Nanobody replacements against a phage XkdN-like protein, round by round

The target is a phage XkdN-like protein from Eubacteriales, possibly a single domain of it.

Target sequence: MEENRLPYETLKIGDTEYKLKISASSAIEIEKKTGKSLVAGMADFDKLETVTLYLWGALNRFQANIDVRKAQEIYDDYIDAGGDLSDMAEILFKTLTVSGFFKRQQAEKLLALAEKAESGAVQES

Starting nanobody, numbered straight through from its first residue: QVQLVESGGGLVQAEGSLRLSCLVSGDVFFFLLMGWYRQAPGKQREFVARILGSSYISYADSVRGRFTISKDNSKKTLYLQMGSLQPEDTAVYYCRLLSGGEYWGQGTQVTVSS

Every structure and every outcome below comes from a model's prediction; none has been measured in a lab.

The first round makes four replacements together: F30D in CDR1, S55Y and Y56Q in CDR2, and G100S in CDR3. The set is predicted to destabilize the complex, so the parent sequence stays as it is. In the parent, the binder's F30 sits against V39, M42 and A43 of the target, and Y56 covers target L85 and S86. S55 and G100 only graze D46 and F102. The model gives no reliable picture of the variant. A likely factor is the charge that D30 brings to a greasy patch, but the four changes can't be separated.

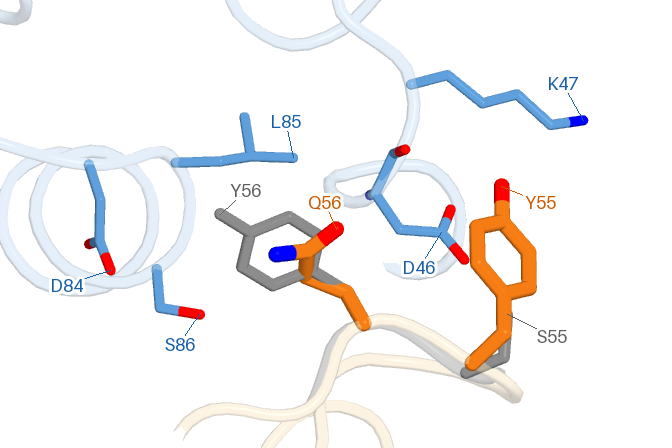
Close-up of Y56Q and S55Y laid onto the earlier pose, with the old side chains in gray, the new ones in orange and target residues D46, K47, D84, L85 and S86 in blue. These views use one predicted model apiece and draw its polar contacts as dashes; only those that persist from model to model count as bonds in the text.

Next come F30G, S55Y, R96H and G101Y, all at once. This combination is predicted to destabilize the complex by a wide margin, and the parent sequence is kept. F30 has the same hydrophobic neighbors as before, while R96 in CDR3 forms a salt bridge with target E90. G30 has no side chain to cover that patch, and histidine is a less dependable positive charge than arginine. Either could hurt, though the variant's pose is too uncertain to show which does.

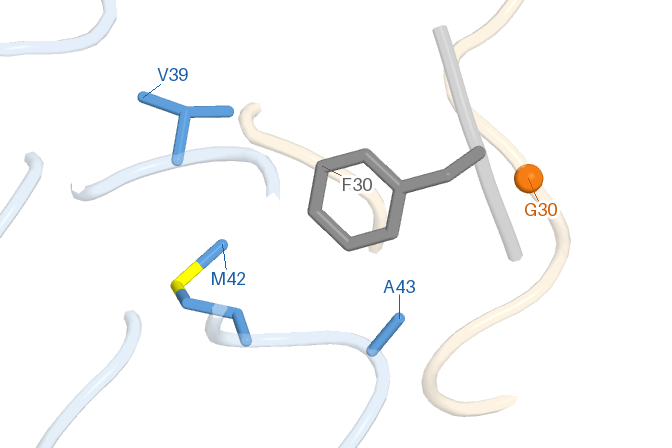
Close-up of F30G laid onto the earlier pose, near target residues V39, M42 and A43.

Round three is a single replacement in CDR1, L33F. It is predicted to destabilize the complex strongly, so L33 remains. In the parent sequence, L33 rests against E90 of the target. The modelled pose of the variant can't be trusted, so there is no new contact to compare. Phenylalanine is bulkier than leucine, and crowding is a reasonable guess in this background.

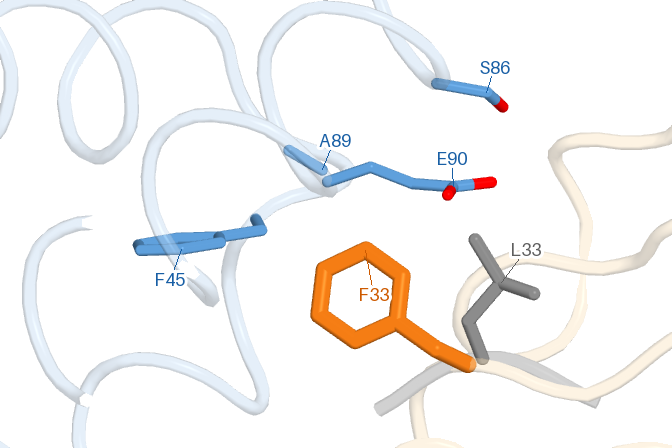
Close-up of L33F laid onto the earlier pose, with target residues F45, S86, A89 and E90.

Round four combines L33F with S55T in CDR2 and G101R and E102D in CDR3. Again the complex is predicted to be much less stable than with the parent sequence, which carries on unchanged. Apart from L33, these positions make only light contact: S55 with target D46, and G101 and E102 with target F93. No dependable pose comes out for the variant. L33F has already done badly alone, so this round says little about the other three.

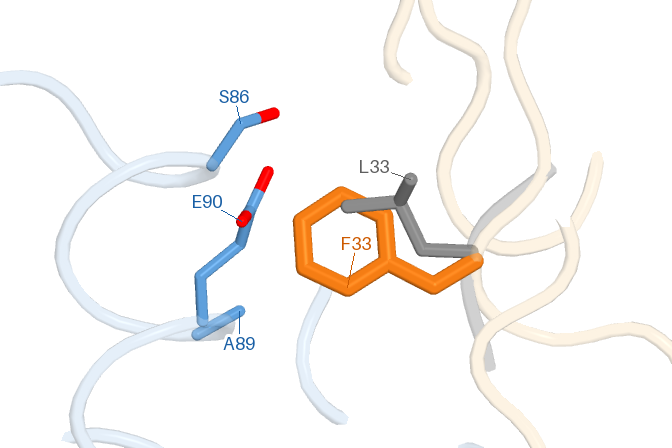
Close-up of L33F, from the four-replacement variant laid onto the earlier pose, beside target residues S86, A89 and E90.

In round five, L33F is joined by S99W, G101V and Y103F, all three in CDR3. The prediction is a large destabilization, and none of the four is carried forward. S99 lightly touches F93 and F102 of the target in the parent, G101 brushes F93, and Y103 has no lasting target contact. The variant's placement is unreliable too. Three of the replacements add bulk, which may be hard to fit, but the blame can't be divided.

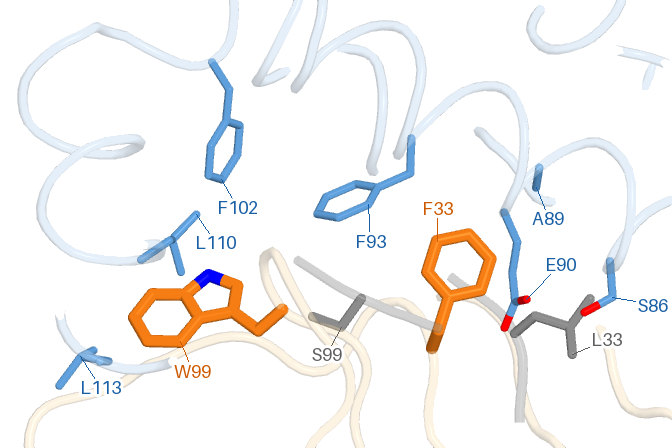
Close-up of L33F and S99W, with target residues S86, A89, E90, F93, F102, L110 and L113.

Round six changes one CDR3 residue, G100N. It is predicted to stabilize the complex, and N100 becomes part of the parent sequence. The contacts don't explain why: G100 lightly touches target F102, and N100 does the same.

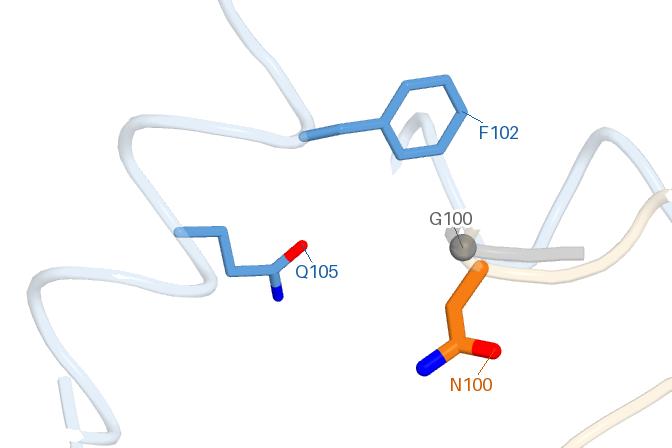
Close-up of G100N, with target residues F102 and Q105.

Now L98I, also in CDR3. This one is predicted to destabilize the complex, so L98 stays. Both leucine and isoleucine sit against F93 of the target. The difference appears next door, where the binder's L32 loses its own contact with F93. The two side chains are equal in size but branch differently, and that may be enough to disturb the neighbor.

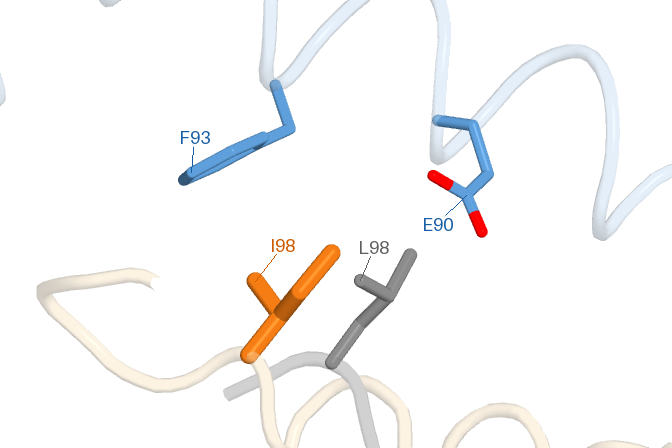
Close-up of L98I, with target residues E90 and F93.

Round eight returns to L33F by itself, this time with N100 in the parent sequence. The replacement is still predicted to destabilize the complex by a large amount, and it is dropped. This time there is a pose to read. F33 reaches S86 and A89 of the target as well as E90, which looks like a gain. Meanwhile the binder's Y56 lets go of S86 and E102 lets go of F93. The larger ring may be displacing its neighbors, though these shifts hardly account for so big a drop.

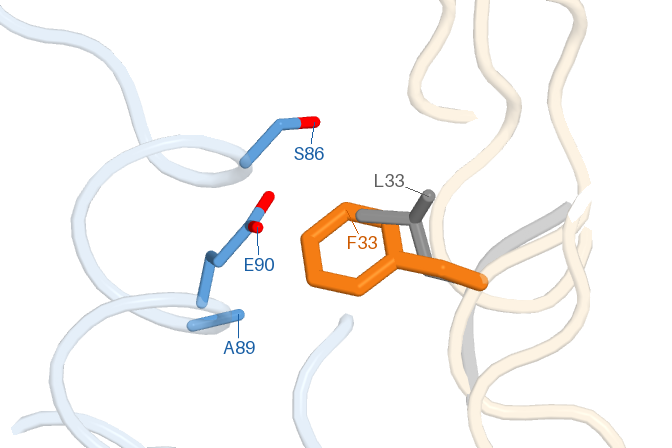
Close-up of L33F in the N100 background, with target residues S86, A89 and E90.

Round nine is F29L in CDR1. It is predicted to stabilize the complex, and L29 joins the parent sequence. Neither F29 nor L29 has a steady contact with the target in this comparison, so the interface offers no explanation.

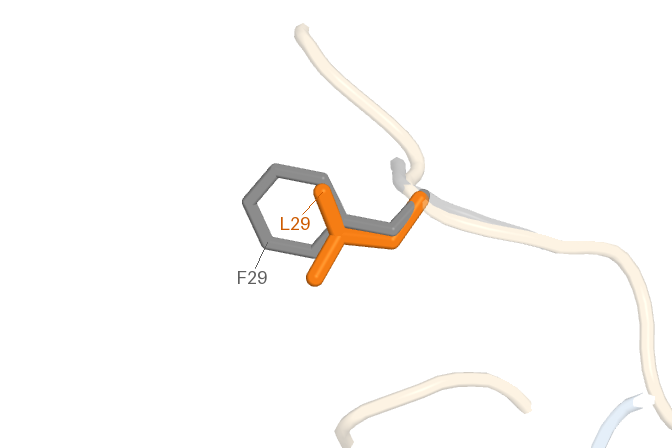
Close-up of F29L, with the old binder laid onto the new pose and no target residue close enough to be drawn.

The next replacement is F30P. It is predicted to destabilize the complex, and F30 is retained. In the parent sequence, F30 covers V39, A40, M42 and A43 of the target. P30 keeps only A43, and the whole pose shifts. Proline is smaller and has no aromatic ring, so the loss of hydrophobic cover is a plausible cause.

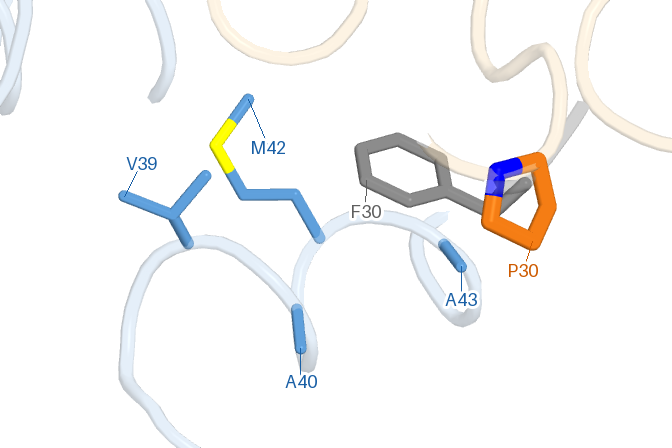
Close-up of F30P, with target residues V39, A40, M42 and A43.

Round eleven makes four replacements: L32N and L33F in CDR1, I57T in CDR2 and L98I in CDR3. Together they are predicted to stabilize the complex, and all four enter the parent sequence. L32 used to sit against M42, F45 and F93 of the target; the side chain of N32 instead hydrogen-bonds to the backbone of A43. F33 now lies against F45, A89 and F93, where L33 had only E90. I98 touches M42 as well as F93, and position 57 has no steady contact either way. The binder shifts, and R50 trades its salt bridge with target D84 for hydrogen bonds to S86. L33F and L98I each fail alone in earlier parents, so their effect seems to depend on what surrounds them. Which of the four matters most is not resolved.

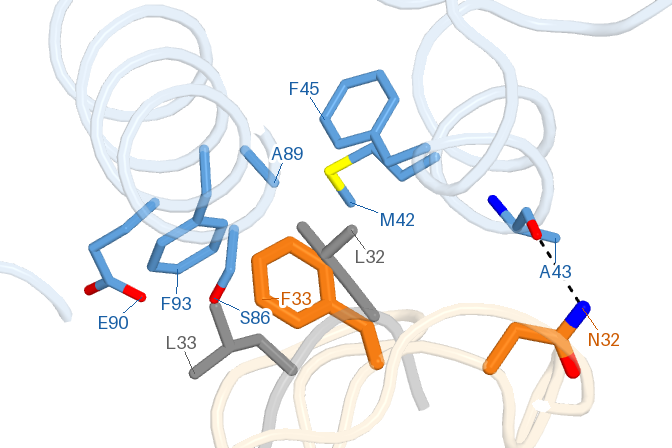
Close-up of L33F and L32N, with target residues M42, A43, F45, S86, A89, E90 and F93.

Round twelve tries N32Y, S54H, S58Y and E102M together. The outcome is a strong predicted destabilization, and the parent sequence stands. N32 has its hydrogen bond to the backbone of A43, S58 in CDR2 has one to target D84, and E102 rests on F93 and L110. S54 only brushes D46. No trustworthy pose is available for the variant. Losing the small polar groups at 32 and 58 could cost hydrogen bonds, but that remains a guess for a mixed set.

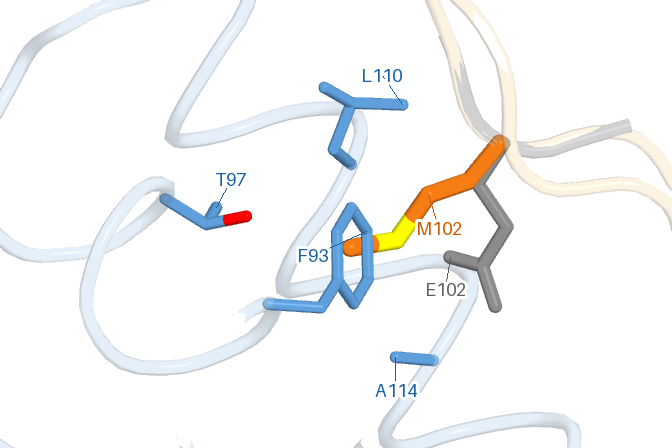
Close-up of E102M laid onto the earlier pose, with target residues F93, T97, L110 and A114.

Round thirteen is F30Y alone. It is predicted to destabilize the complex severely, so F30 stays again. In the current parent, F30 touches A40, M42 and A43 of the target. Tyrosine keeps the aromatic ring but adds a polar hydroxyl, which may sit poorly against these hydrophobic side chains. The model settles on no clear pose that would confirm it.

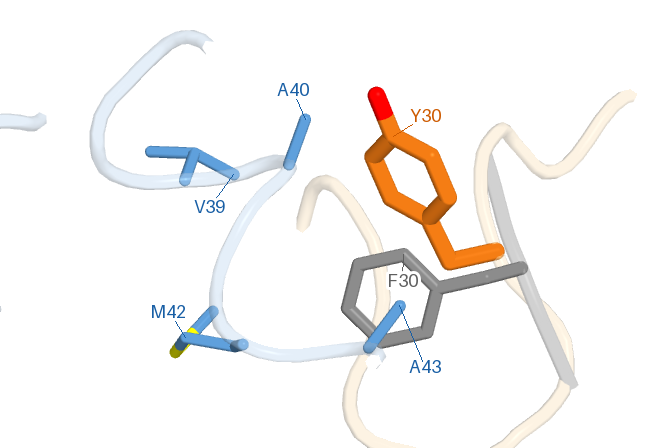
Close-up of F30Y laid onto the earlier pose, with target residues V39, A40, M42 and A43.

Next is F33S. The complex is predicted to be heavily destabilized, and F33 is kept. F33 lies against target residues F45, A89 and F93; S33 gives up all three for a hydrogen bond to E90. The pose moves, and the binder's N32 and R50 lose their hydrogen bonds to the backbones of A43 and S86. One new polar contact probably doesn't make up for a lost aromatic side chain.

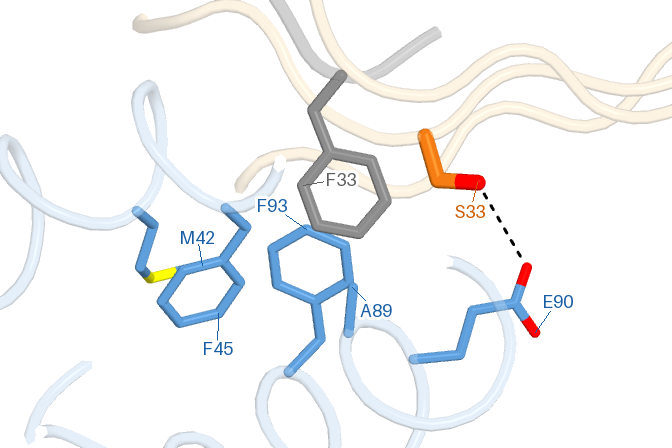
Close-up of F33S, with target residues M42, F45, A89, E90 and F93.

In round fifteen, G101I puts a bulky side chain into CDR3. It is predicted to destabilize the complex by a wide margin, and G101 remains. Position 101 lightly touches target F102 before and after, so the change shows up elsewhere. The pose shifts, F30 loses A40, F33 loses F45, and R50 loses a hydrogen bond to S86, although L52 gains F45 and L85. The added bulk is the likeliest reason.

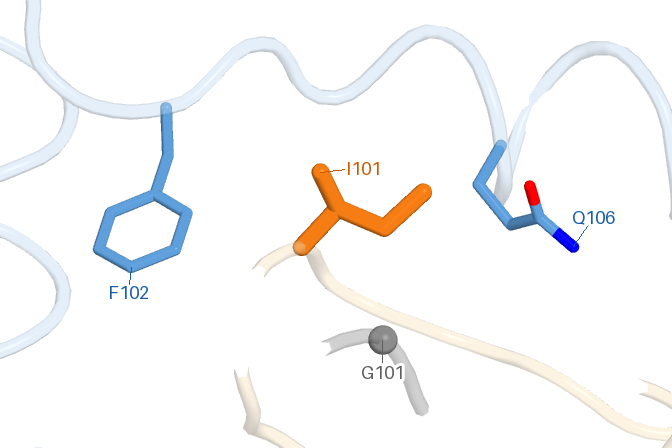
Close-up of G101I, with target residues F102 and Q106.

Round sixteen is S54E in CDR2. It is predicted to stabilize the complex, and E54 is carried forward. Both side chains make only slight contact with D46 of the target. Since D46 is acidic, a second negative charge nearby isn't an obvious help, and the contacts leave the gain unexplained.

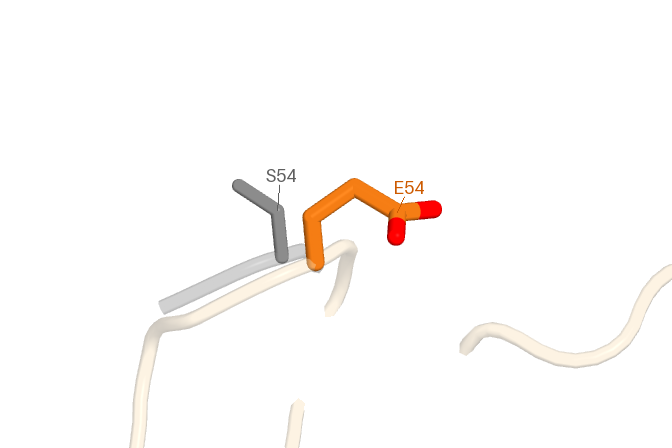
Close-up of S54E, with no target residue close enough to be drawn.

Round seventeen swaps one positive charge for another, R50K. The replacement is predicted to destabilize the complex, and R50 stays. R50 hydrogen-bonds to both the side chain and the backbone of target S86 and forms a salt bridge with E90. K50 keeps the salt bridge but loses both hydrogen bonds, and the pose shifts. Lysine has fewer hydrogen-bonding groups than arginine, which probably accounts for part of the loss.

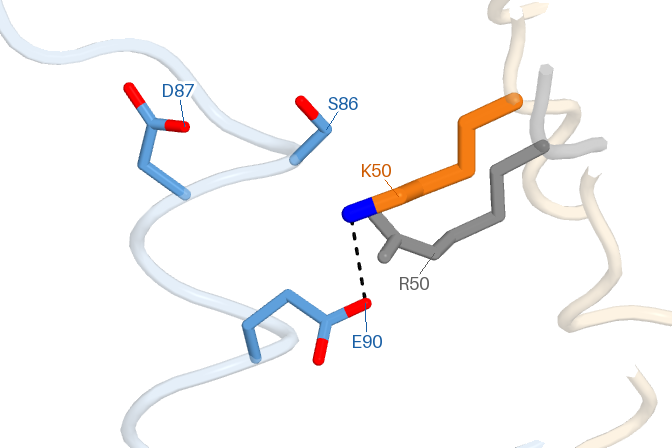
Close-up of R50K, with target residues S86, D87 and E90.

Round eighteen is F33I. It is predicted to destabilize the complex, so F33 holds its place. I33 still touches F45 and picks up M42, but loses A89 and F93 of the target, while I98 loses M42. Isoleucine is hydrophobic but smaller and not aromatic, so it probably covers this surface less well.

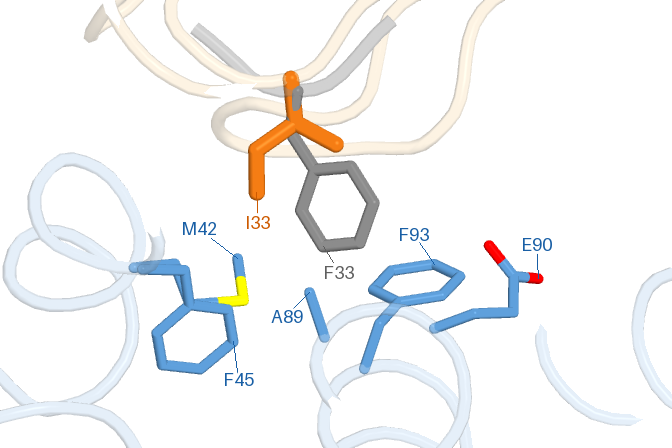
Close-up of F33I, with target residues M42, F45, A89, E90 and F93.

Round nineteen is S99R in CDR3. A large destabilization is predicted, and the replacement is not kept. Residue 99 lightly touches V39, M42 and F102 of the target in both versions. The pose shifts, however, with F30 losing M42 and E102 losing F93. A long, charged side chain near hydrophobic residues may be what pushes the loop away.

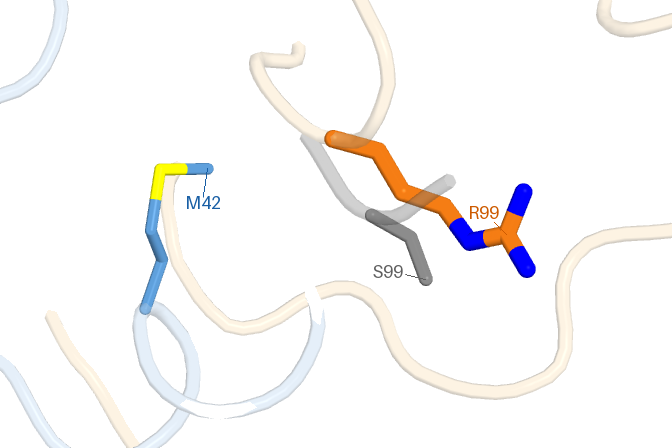
Close-up of S99R, with target residue M42.

The best design overall is therefore the parent sequence set in round sixteen, carrying F29L, L32N, L33F, S54E, I57T, L98I and G100N. It is predicted to form a far more stable complex than the starting nanobody.

Final sequence: QVQLVESGGGLVQAEGSLRLSCLVSGDVLFFNFMGWYRQAPGKQREFVARILGESYTSYADSVRGRFTISKDNSKKTLYLQMGSLQPEDTAVYYCRLISNGEYWGQGTQVTVSS

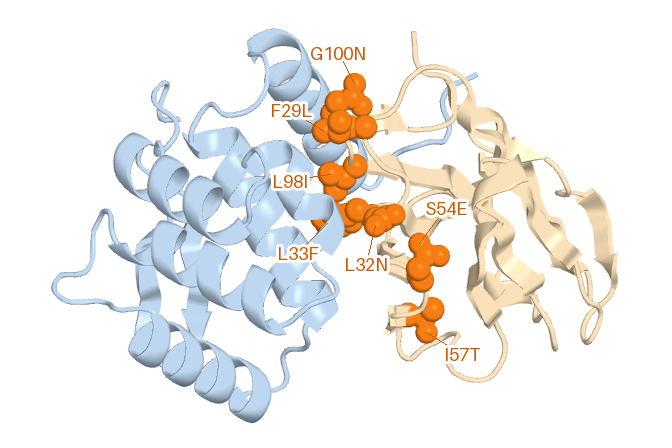
The whole final complex, with the target in pale blue, the binder in pale orange and the side chains that differ from the start as orange spheres.

What the predictions favor for this target is a hydrophobic CDR1 beside a well-placed positive charge. Position 30 wants phenylalanine against A40, M42 and A43: proline and tyrosine both fail alone, and aspartate and glycine fail in mixed sets. Position 33 also favors phenylalanine, against F45, A89 and F93, but only in the later background; in the earlier ones L33F is strongly unfavorable. N32 hydrogen-bonds to the backbone of A43, and I98 covers M42 and F93. Both arrive in a group, so their separate value is unknown, and L98I alone does worse in an earlier parent.

Position 50 favors arginine, which serves S86 and E90 together where lysine manages only E90. R96 also pairs with E90, and it seems wise to keep it, although histidine is tried there only alongside other changes. Y56 against L85 and S86, S58 with D84, and E102 against F93 and L110 are likewise worth leaving alone, on the same limited evidence.

In CDR3, the predictions advise against bulk at 101, where isoleucine fails alone and larger residues fail in groups, and against arginine at 99. L29, E54 and N100 each help alone, for reasons the contacts at the time don't show. In the final model L29 does rest on V39 and A40. The broader lesson is to retest a failed replacement once its neighbors have changed.